Biochemist: The target is a putative nucleotidyltransferase from Campylobacterales, possibly a single domain of it, and the binder is an 87-residue minibinder.

Target: MTKHNTLVSQQDILDYLKSIKPKLLKDGVTDLGLFGSYAKGTNTYFSDIDIALKTTDRFVKRLSGIEALIYLDNLKEQIKRYFRLPVDICDTASLSKEKKDKLLKGIIYV

Starting binder: QEFFYVLYRAKSNNEFDAKEFAKYKDEFYSYVERAEKKYIEYLLRVFKRIKPLVEDEEDLKEFESIVREFKKRAREKFGNLKDLDFN

In silico complex, binder last:
């Protein structure tokens, strides 16, 4: 049995996000990107994957309030299962300008 | 369904406005009357996860009071909720 201590790379994450982007766009989710340690290149073996997205008026029109909560949880779990790493998802539609500028510094959009 | 947005911000951004939440307490109570059990069970898990974000002592007391009333109404409608991790 071959064991690999393979560190998930920035490019691995970007490639995955590109692959799911069309589905998210159809659902009304835009501005999909990677931020945090993986975007900065300071990540370690167990670093959280920090994903940004933006829900739009189309998203809100299609999903009632509780279904939007569940959508976010399902997406987080999907990414977590694929990479087997903790995932945080930030919806930038709900951030103040100040917090957005600070939090998303160095973001890589796909 | 604006009253769910306060929870959405907490889950997405760790930004929970407990005073805004309290303004919608009656909407949450009313939601118990029309919602499926699975959504009520989900909301109880959300409340548990959000509770640590409530830093002010008075806001925490009100949050807990609202959640307690919510649980009471859920039990009255659905009976046994013992499989839920909400206590």
């Amino acid at each position: 049995m071959t064991k690999h201590n393979t560190l998930v790379s920035q490019q691995d994450i970007l490639d995955y996000l590109k692959s799911i982007k069309p589905k998210l766009l159809k659902d009304g989710v835009t501005d999909l990107g990677l931020f945090g340690s993986y975007a900065k290149g300071t990540n370690t073996y167990f670093s959280d994957i920090d994903i940004a997205l933006k829900t739009t008026d189309r998203f809100v029109k299609r999903l009632s309030g509780i279904e939007a909560l569940i959508y976010l949880d399902n997406l987080k779990e999907q990414i977590k299962r694929y990479f087997r790493l903790p995932v945080d998802i930030c919806d930038t539609a709900s951030l103040s300008k100040e917090k957005k500028d600070k939090l998303l510094k160095g973001i890589i959009y796909v | 369904q604006e009253f769910f947005y306060v929870l959405y911000r907490a889950k997405s951004n760790n930004e929970f406005d407990a005073k805004e939440f309290a303004k919608y307490k009656d909407e949450f109570y009313s939601y118990v009357e029309r919602a499926e059990k699975k959504y009520i069970e989900y909301l109880l898990r959300v409340f548990k996860r959000i509770k640590p974000l409530v830093e002010d002592e008075e806001d925490l007391k009100e949050f807990e009071s609202i959640v307690r009333e919510f649980k009471k109404r859920a039990r009255e409608k659905f009976g046994n909720l013992k499989d839920l991790d909400f206590n």

How does the binder sit?

Structural biologist: All structures and binding effects here come from prediction, not laboratory measurement. The binder's first and third helices, helped by Y31 from the second, cover a hydrophobic patch formed by target I66, L69, I70 and L72. Around it, binder Y8 and N13 hydrogen-bond to target D91 and S94, while binder K11 and E15 form salt bridges with target D73 and K99.

Biochemist: What happens with L7I, Y8L, K11L and Y39W?

Structural biologist: Predicted binding is greatly reduced, and no reliable pose emerges. Leucines can reproduce neither Y8's hydrogen bond to target D91 nor K11's salt bridge to target D73, which may contribute.

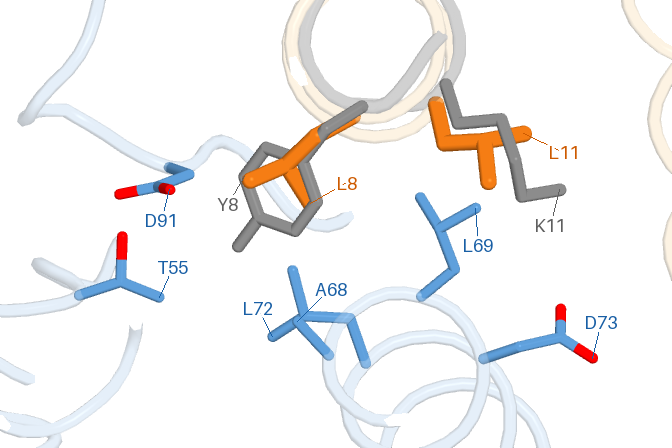
Y8L and K11L near target L69, D73 and D91, with old side chains gray, new ones orange and target residues blue. Each close-up shows one of several predicted models, with close polar atoms joined by dashes; the text follows the consensus of the predictions, so the two can differ.

Biochemist: And Y5F, Y8W, E15Y and L43N?

Structural biologist: This design ranks far worse than the starting parent sequence, with its placement uncertain. E15Y removes the charge pairing with target K99, and L43N puts a polar amide where leucine meets target I66. Either could be costly.

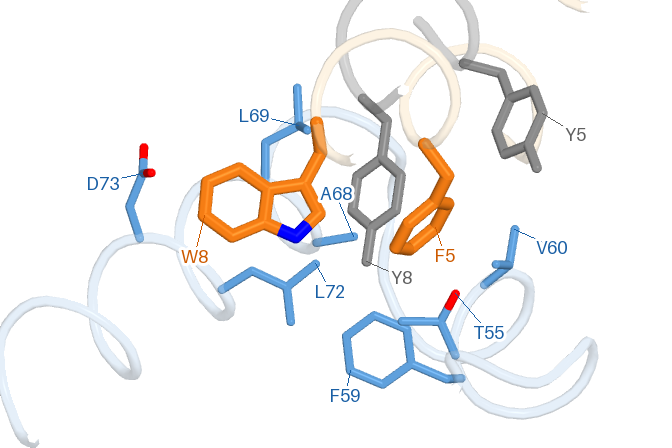
Y8W and Y5F near target F59, A68, L69 and L72.

Biochemist: What about F4P, E15P, Y42R and R49K?

Structural biologist: It is expected to be a much weaker binder, and the model cannot place it confidently. Proline may distort the first helix where F4 rests on target G65 and I66, while arginine brings charge to Y42's largely hydrophobic site.

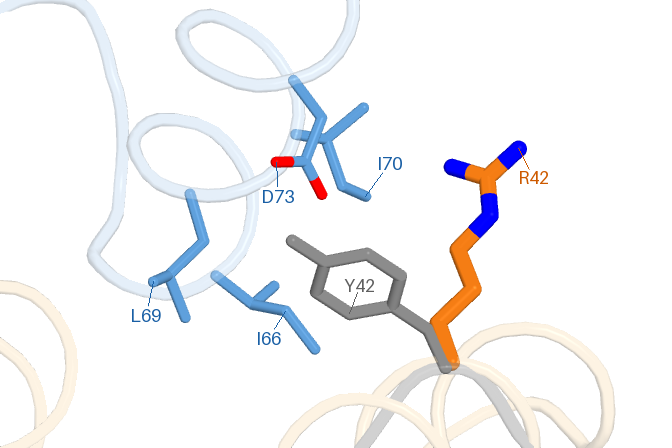
Y42R, overlaid on the earlier pose, near target I66, L69, I70 and D73.

Biochemist: How do Y5R, Y39D and Y42F fare?

Structural biologist: Predicted binding is improved, and all three enter the parent sequence. F42 keeps tyrosine's packing against target I66, L69, I70 and D73 without its hydrogen bonds, suggesting that the ring matters more than the hydroxyl. D39 keeps target I66 but loses I70, and R5 makes no lasting contact. These contacts don't explain the gain.

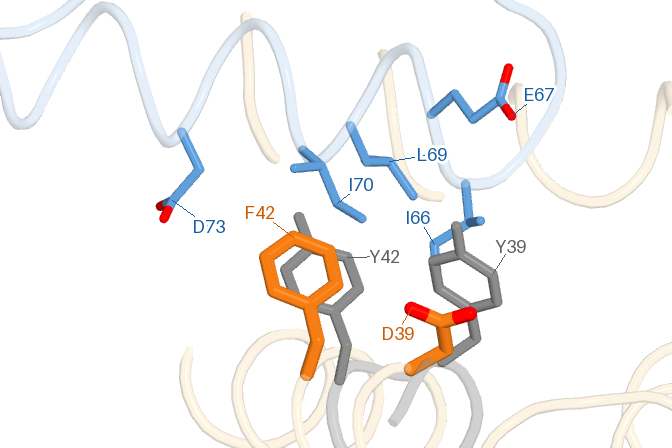
Y42F and Y39D beside target I66, L69, I70 and D73.

Biochemist: Suppose we add L7I, N13E, F42L and L43V?

Structural biologist: That ranks far worse and yields no trustworthy pose. The parent's N13 hydrogen-bonds to target S94, and glutamate there might be repelled by nearby target D91. The other substitutions reshape side chains covering target I66 and L69.

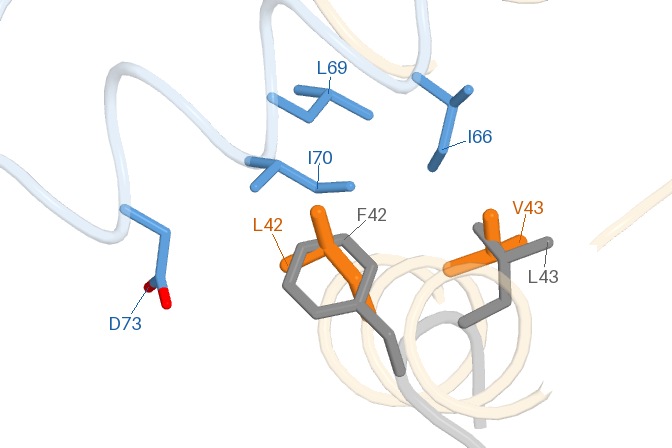
F42L and L43V near target I66, L69 and I70.

Biochemist: What do Y8W, K11R, S12T and R45K do?

Structural biologist: They are predicted to boost binding and are carried forward. W8's larger ring adds target T55 and F59 while retaining the D91 hydrogen bond. T12 packs against target L72 and D91, which serine only grazes. R11 trades the salt bridge to target D73 for a backbone hydrogen bond with target K76, despite their like charges. K45 has no consistent contact. Fuller packing may explain the gain.

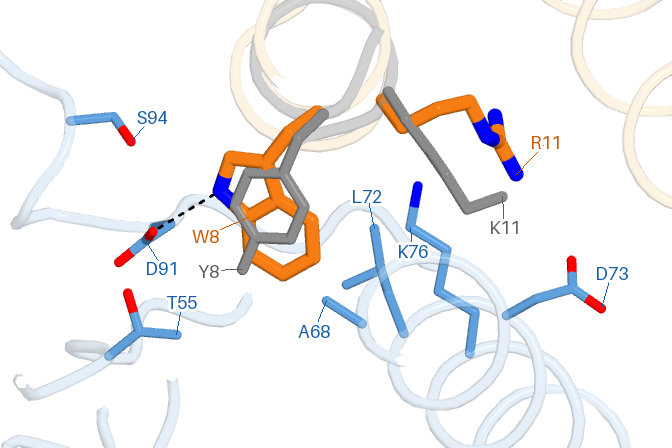
Y8W and K11R among target T55, L72, D73, K76 and D91.

Biochemist: And N14H, Y31F, K51R and K71A?

Structural biologist: This design is predicted to bind more tightly and becomes the parent sequence. H14 packs against and hydrogen-bonds to target D88, a plausible benefit since asparagine has no steady partner. F31 stays on target I66, while R51 and A71 make no lasting contact. Binder K45 and R49 now both form salt bridges with target D73.

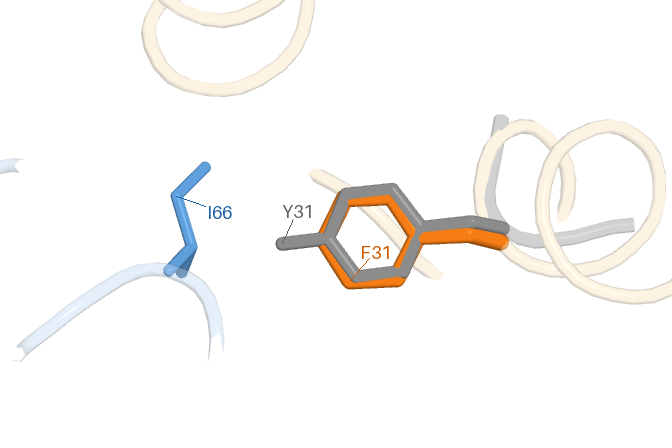
Y31F beside target I66.

Biochemist: What comes of R11V, F42Y, L43A and K45R?

Structural biologist: Predicted binding is sharply reduced. V11 only brushes target L69, Y42 loses target I66 and D73, and R45 lacks lysine's salt bridge. A43 still touches target I66, but the binder shifts and W8 leaves target T55 and F59.

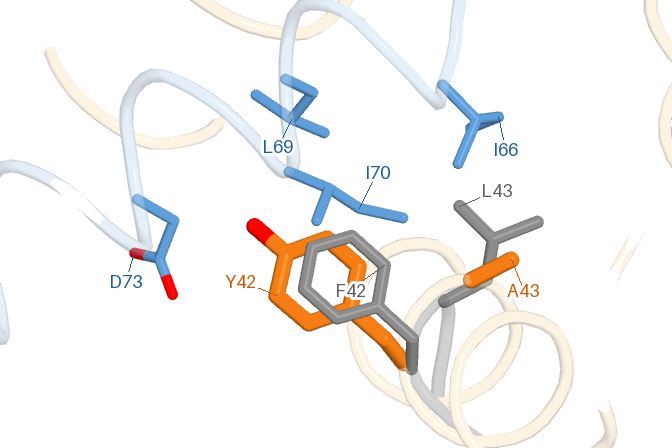
F42Y and L43A near target I66, L69 and I70.

Biochemist: How about F4L, R5F and L7Y?

Structural biologist: It is expected to be a far weaker binder. L4 moves from target G65 and I66 to T55, A68 and L69, F5 meets target S94, and Y7 stays on target L69. In this altered pose W8 loses target T55, F59 and A68, so the new contacts seem to come at the expense of established ones.

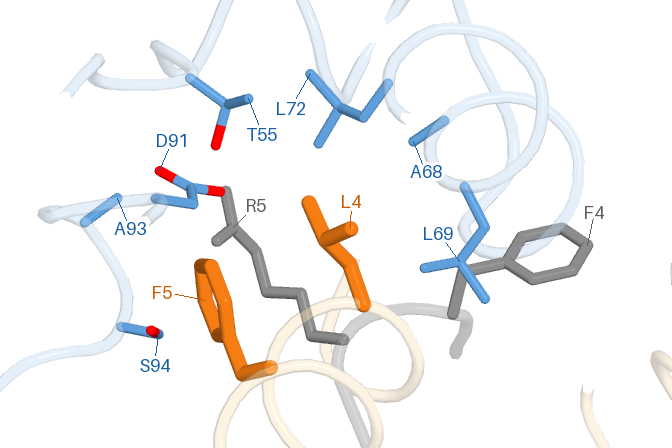
F4L and R5F near target T55, A68 and S94, with the old binder overlaid on the new pose.

Biochemist: What about F4M, E15V, F31L and K45R?

Structural biologist: These are predicted to diminish binding greatly. M4 and L31 both lose the contact their phenylalanines make with target I66, suggesting that rings cover it better. The salt bridges from position 15 to target K99 and from 45 and 49 to target D73 disappear, although R11 picks up D73.

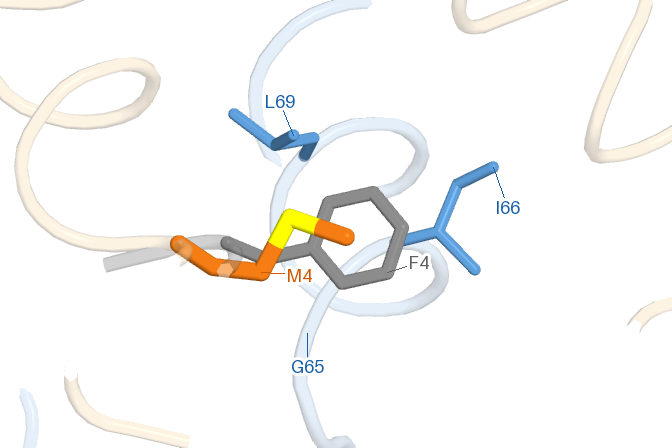
F4M near target G65, I66 and L69.

Biochemist: And N13G, F42I, K45E and R49E?

Structural biologist: The design ranks far worse. Glycine loses N13's hydrogen bonds to target D91 and S94, and I42 retains only target I70. Both glutamates forfeit salt bridges to target D73 and probably repel it. The binder also changes position.

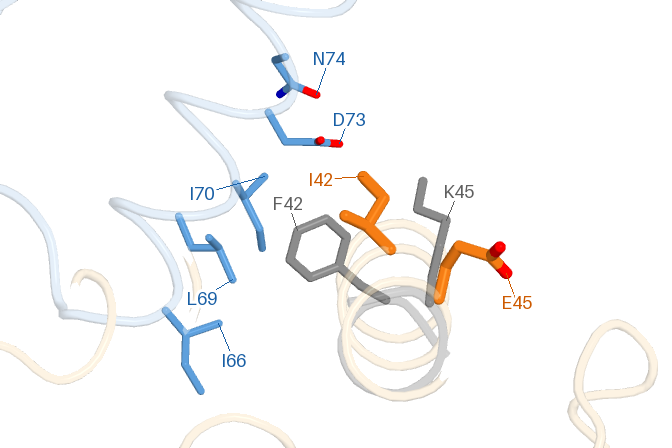
F42I and K45E near target I66, I70 and D73.

Biochemist: Where do F3P, R11M, D26K and V54I lead?

Structural biologist: To a design predicted to bind more weakly. M11 packs against target L72 but gives up arginine's contact with target L69 and its hydrogen bond to K76. The other three positions have no steady target contact before or after, which points to R11M, though effects on the fold remain possible.

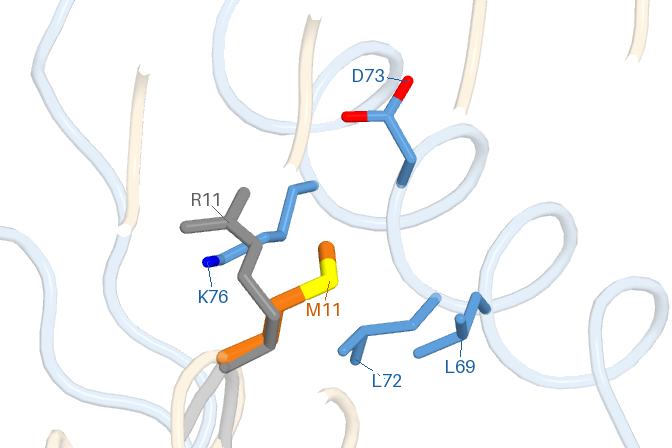
R11M near target L69, L72 and K76.

Biochemist: What happens with L7I, F31L, D39Q and F42K?

Structural biologist: Predicted binding is greatly reduced, with no dependable pose. All four alter residues lying on target I66 or L69, and lysine is probably a poor replacement for F42's flat, nonpolar ring.

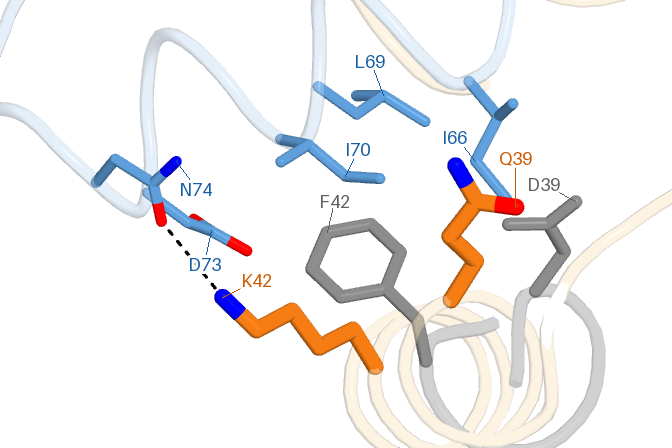
F42K and D39Q near target I66, L69 and I70.

Biochemist: And R5Q, R11M and F42R?

Structural biologist: This is expected to be a much weaker binder. R42 keeps only target I70, so it seems to cover the patch poorly. M11 touches target D73 instead of L69 and K76, and position 5 still has no steady partner. W8 also loses target F59.

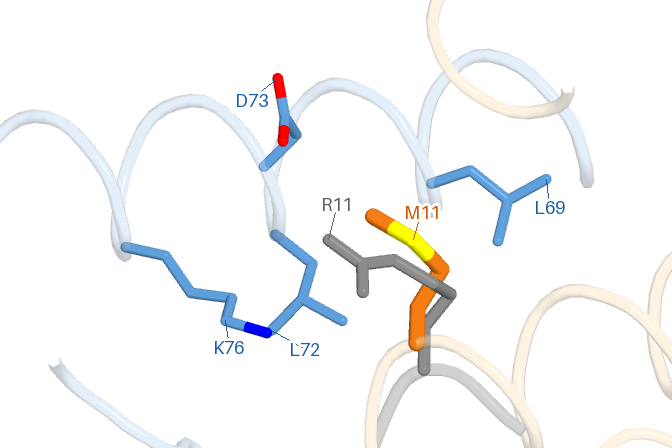
R11M near target L69, D73 and K76.

Biochemist: How do Q1H, R11M, F42Y and K45R compare?

Structural biologist: They rank worse than the parent sequence. Y42 keeps the ring's packing and adds hydrogen bonds to target L69 and D73, but these evidently don't offset the other changes. R45 loses the salt bridge to target D73, M11 keeps the K76 backbone bond but loses target L69, and F31 leaves target I66. H1 makes no lasting contact.

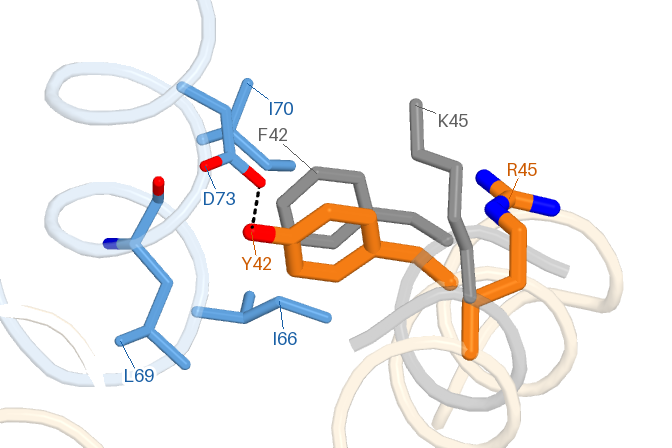
F42Y and K45R near target L69, I70 and D73.

Biochemist: What about R5N, R11Q, T12N and F42Y?

Structural biologist: Binding is predicted to be far weaker, and no convincing pose appears. Q11 drops the positive charge near target D73, and N12 lacks threonine's methyl group beside target L72, but the cause remains uncertain.

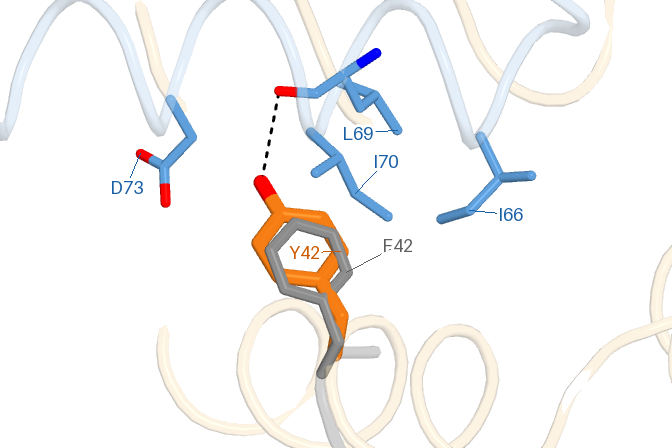
F42Y near target I66, L69, I70 and D73.

Biochemist: And W8Y, V54I, E64K and D83G?

Structural biologist: Predicted binding is essentially unchanged, so the parent sequence stays. Y8 loses target T55 and F59 but keeps A68, L69, L72 and the D91 hydrogen bond, suggesting that tryptophan's extra reach is optional. The other three make no steady contact. Elsewhere, R11 replaces R49 on target D73, and T12 gains a hydrogen bond to target D91.

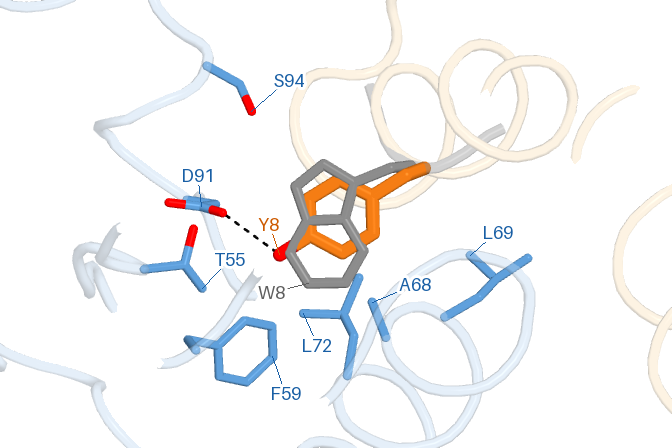
W8Y among target T55, F59, L72 and D91.

Biochemist: What do L7V, W8Y, R11M and T12V give?

Structural biologist: That design ranks far worse. V7 still touches target L69, but Y8 now loses target A68 as well as T55 and F59, V12 loses target L72, and M11 loses the bond to target K76. Since tyrosine is tolerated in the previous design, the accompanying substitutions are the likelier cause.

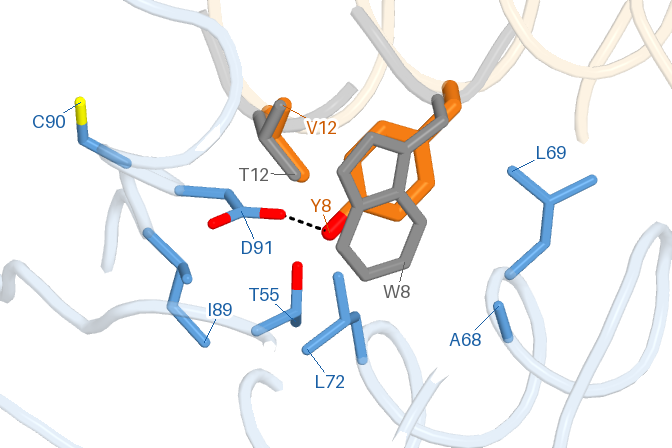
W8Y and T12V near target A68, L72 and D91.

Biochemist: Which design is best overall?

Structural biologist: The one combining Y5R, Y8W, K11R, S12T, N14H, Y31F, Y39D, Y42F, R45K, K51R and K71A. It ranks far better than the start, with a confidently predicted interface.

Final binder: QEFFRVLWRARTNHEFDAKEFAKYKDEFYSFVERAEKKDIEFLLKVFKRIRPLVEDEEDLKEFESIVREFAKRAREKFGNLKDLDFN

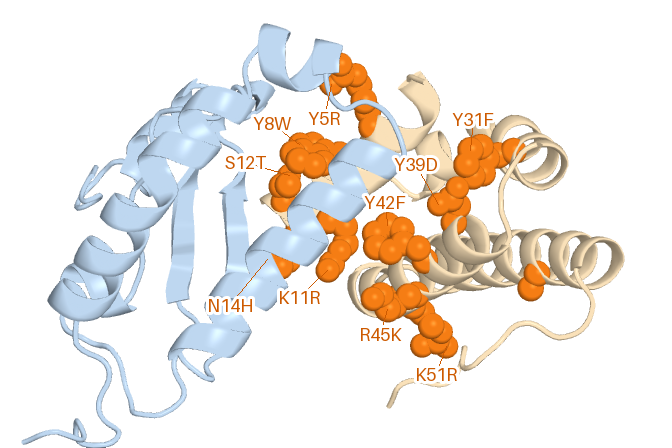
The final complex, with the target pale blue, the binder pale orange and side chains differing from the start as orange spheres.

Biochemist: So what does this target want from a binder?

Structural biologist: The predictions favor hydrophobic cover over target I66, L69 and I70, with aromatic rings at binder positions 4, 31 and especially 42, and leucines at 7 and 43. Position 8 suits tryptophan or tyrosine, which both pack and hydrogen-bond to target D91, with T12 alongside on target L72.

At the rim, they favor N13 for target D91 and S94, H14 for target D88, E15 for target K99, and positive side chains at 11, 45 and 49 around target D73. They disfavor aliphatic or charged residues at 42, neutral ones at 11, replacing L7, and acids facing target D73. Because substitutions always come in groups, each single-position preference remains an inference.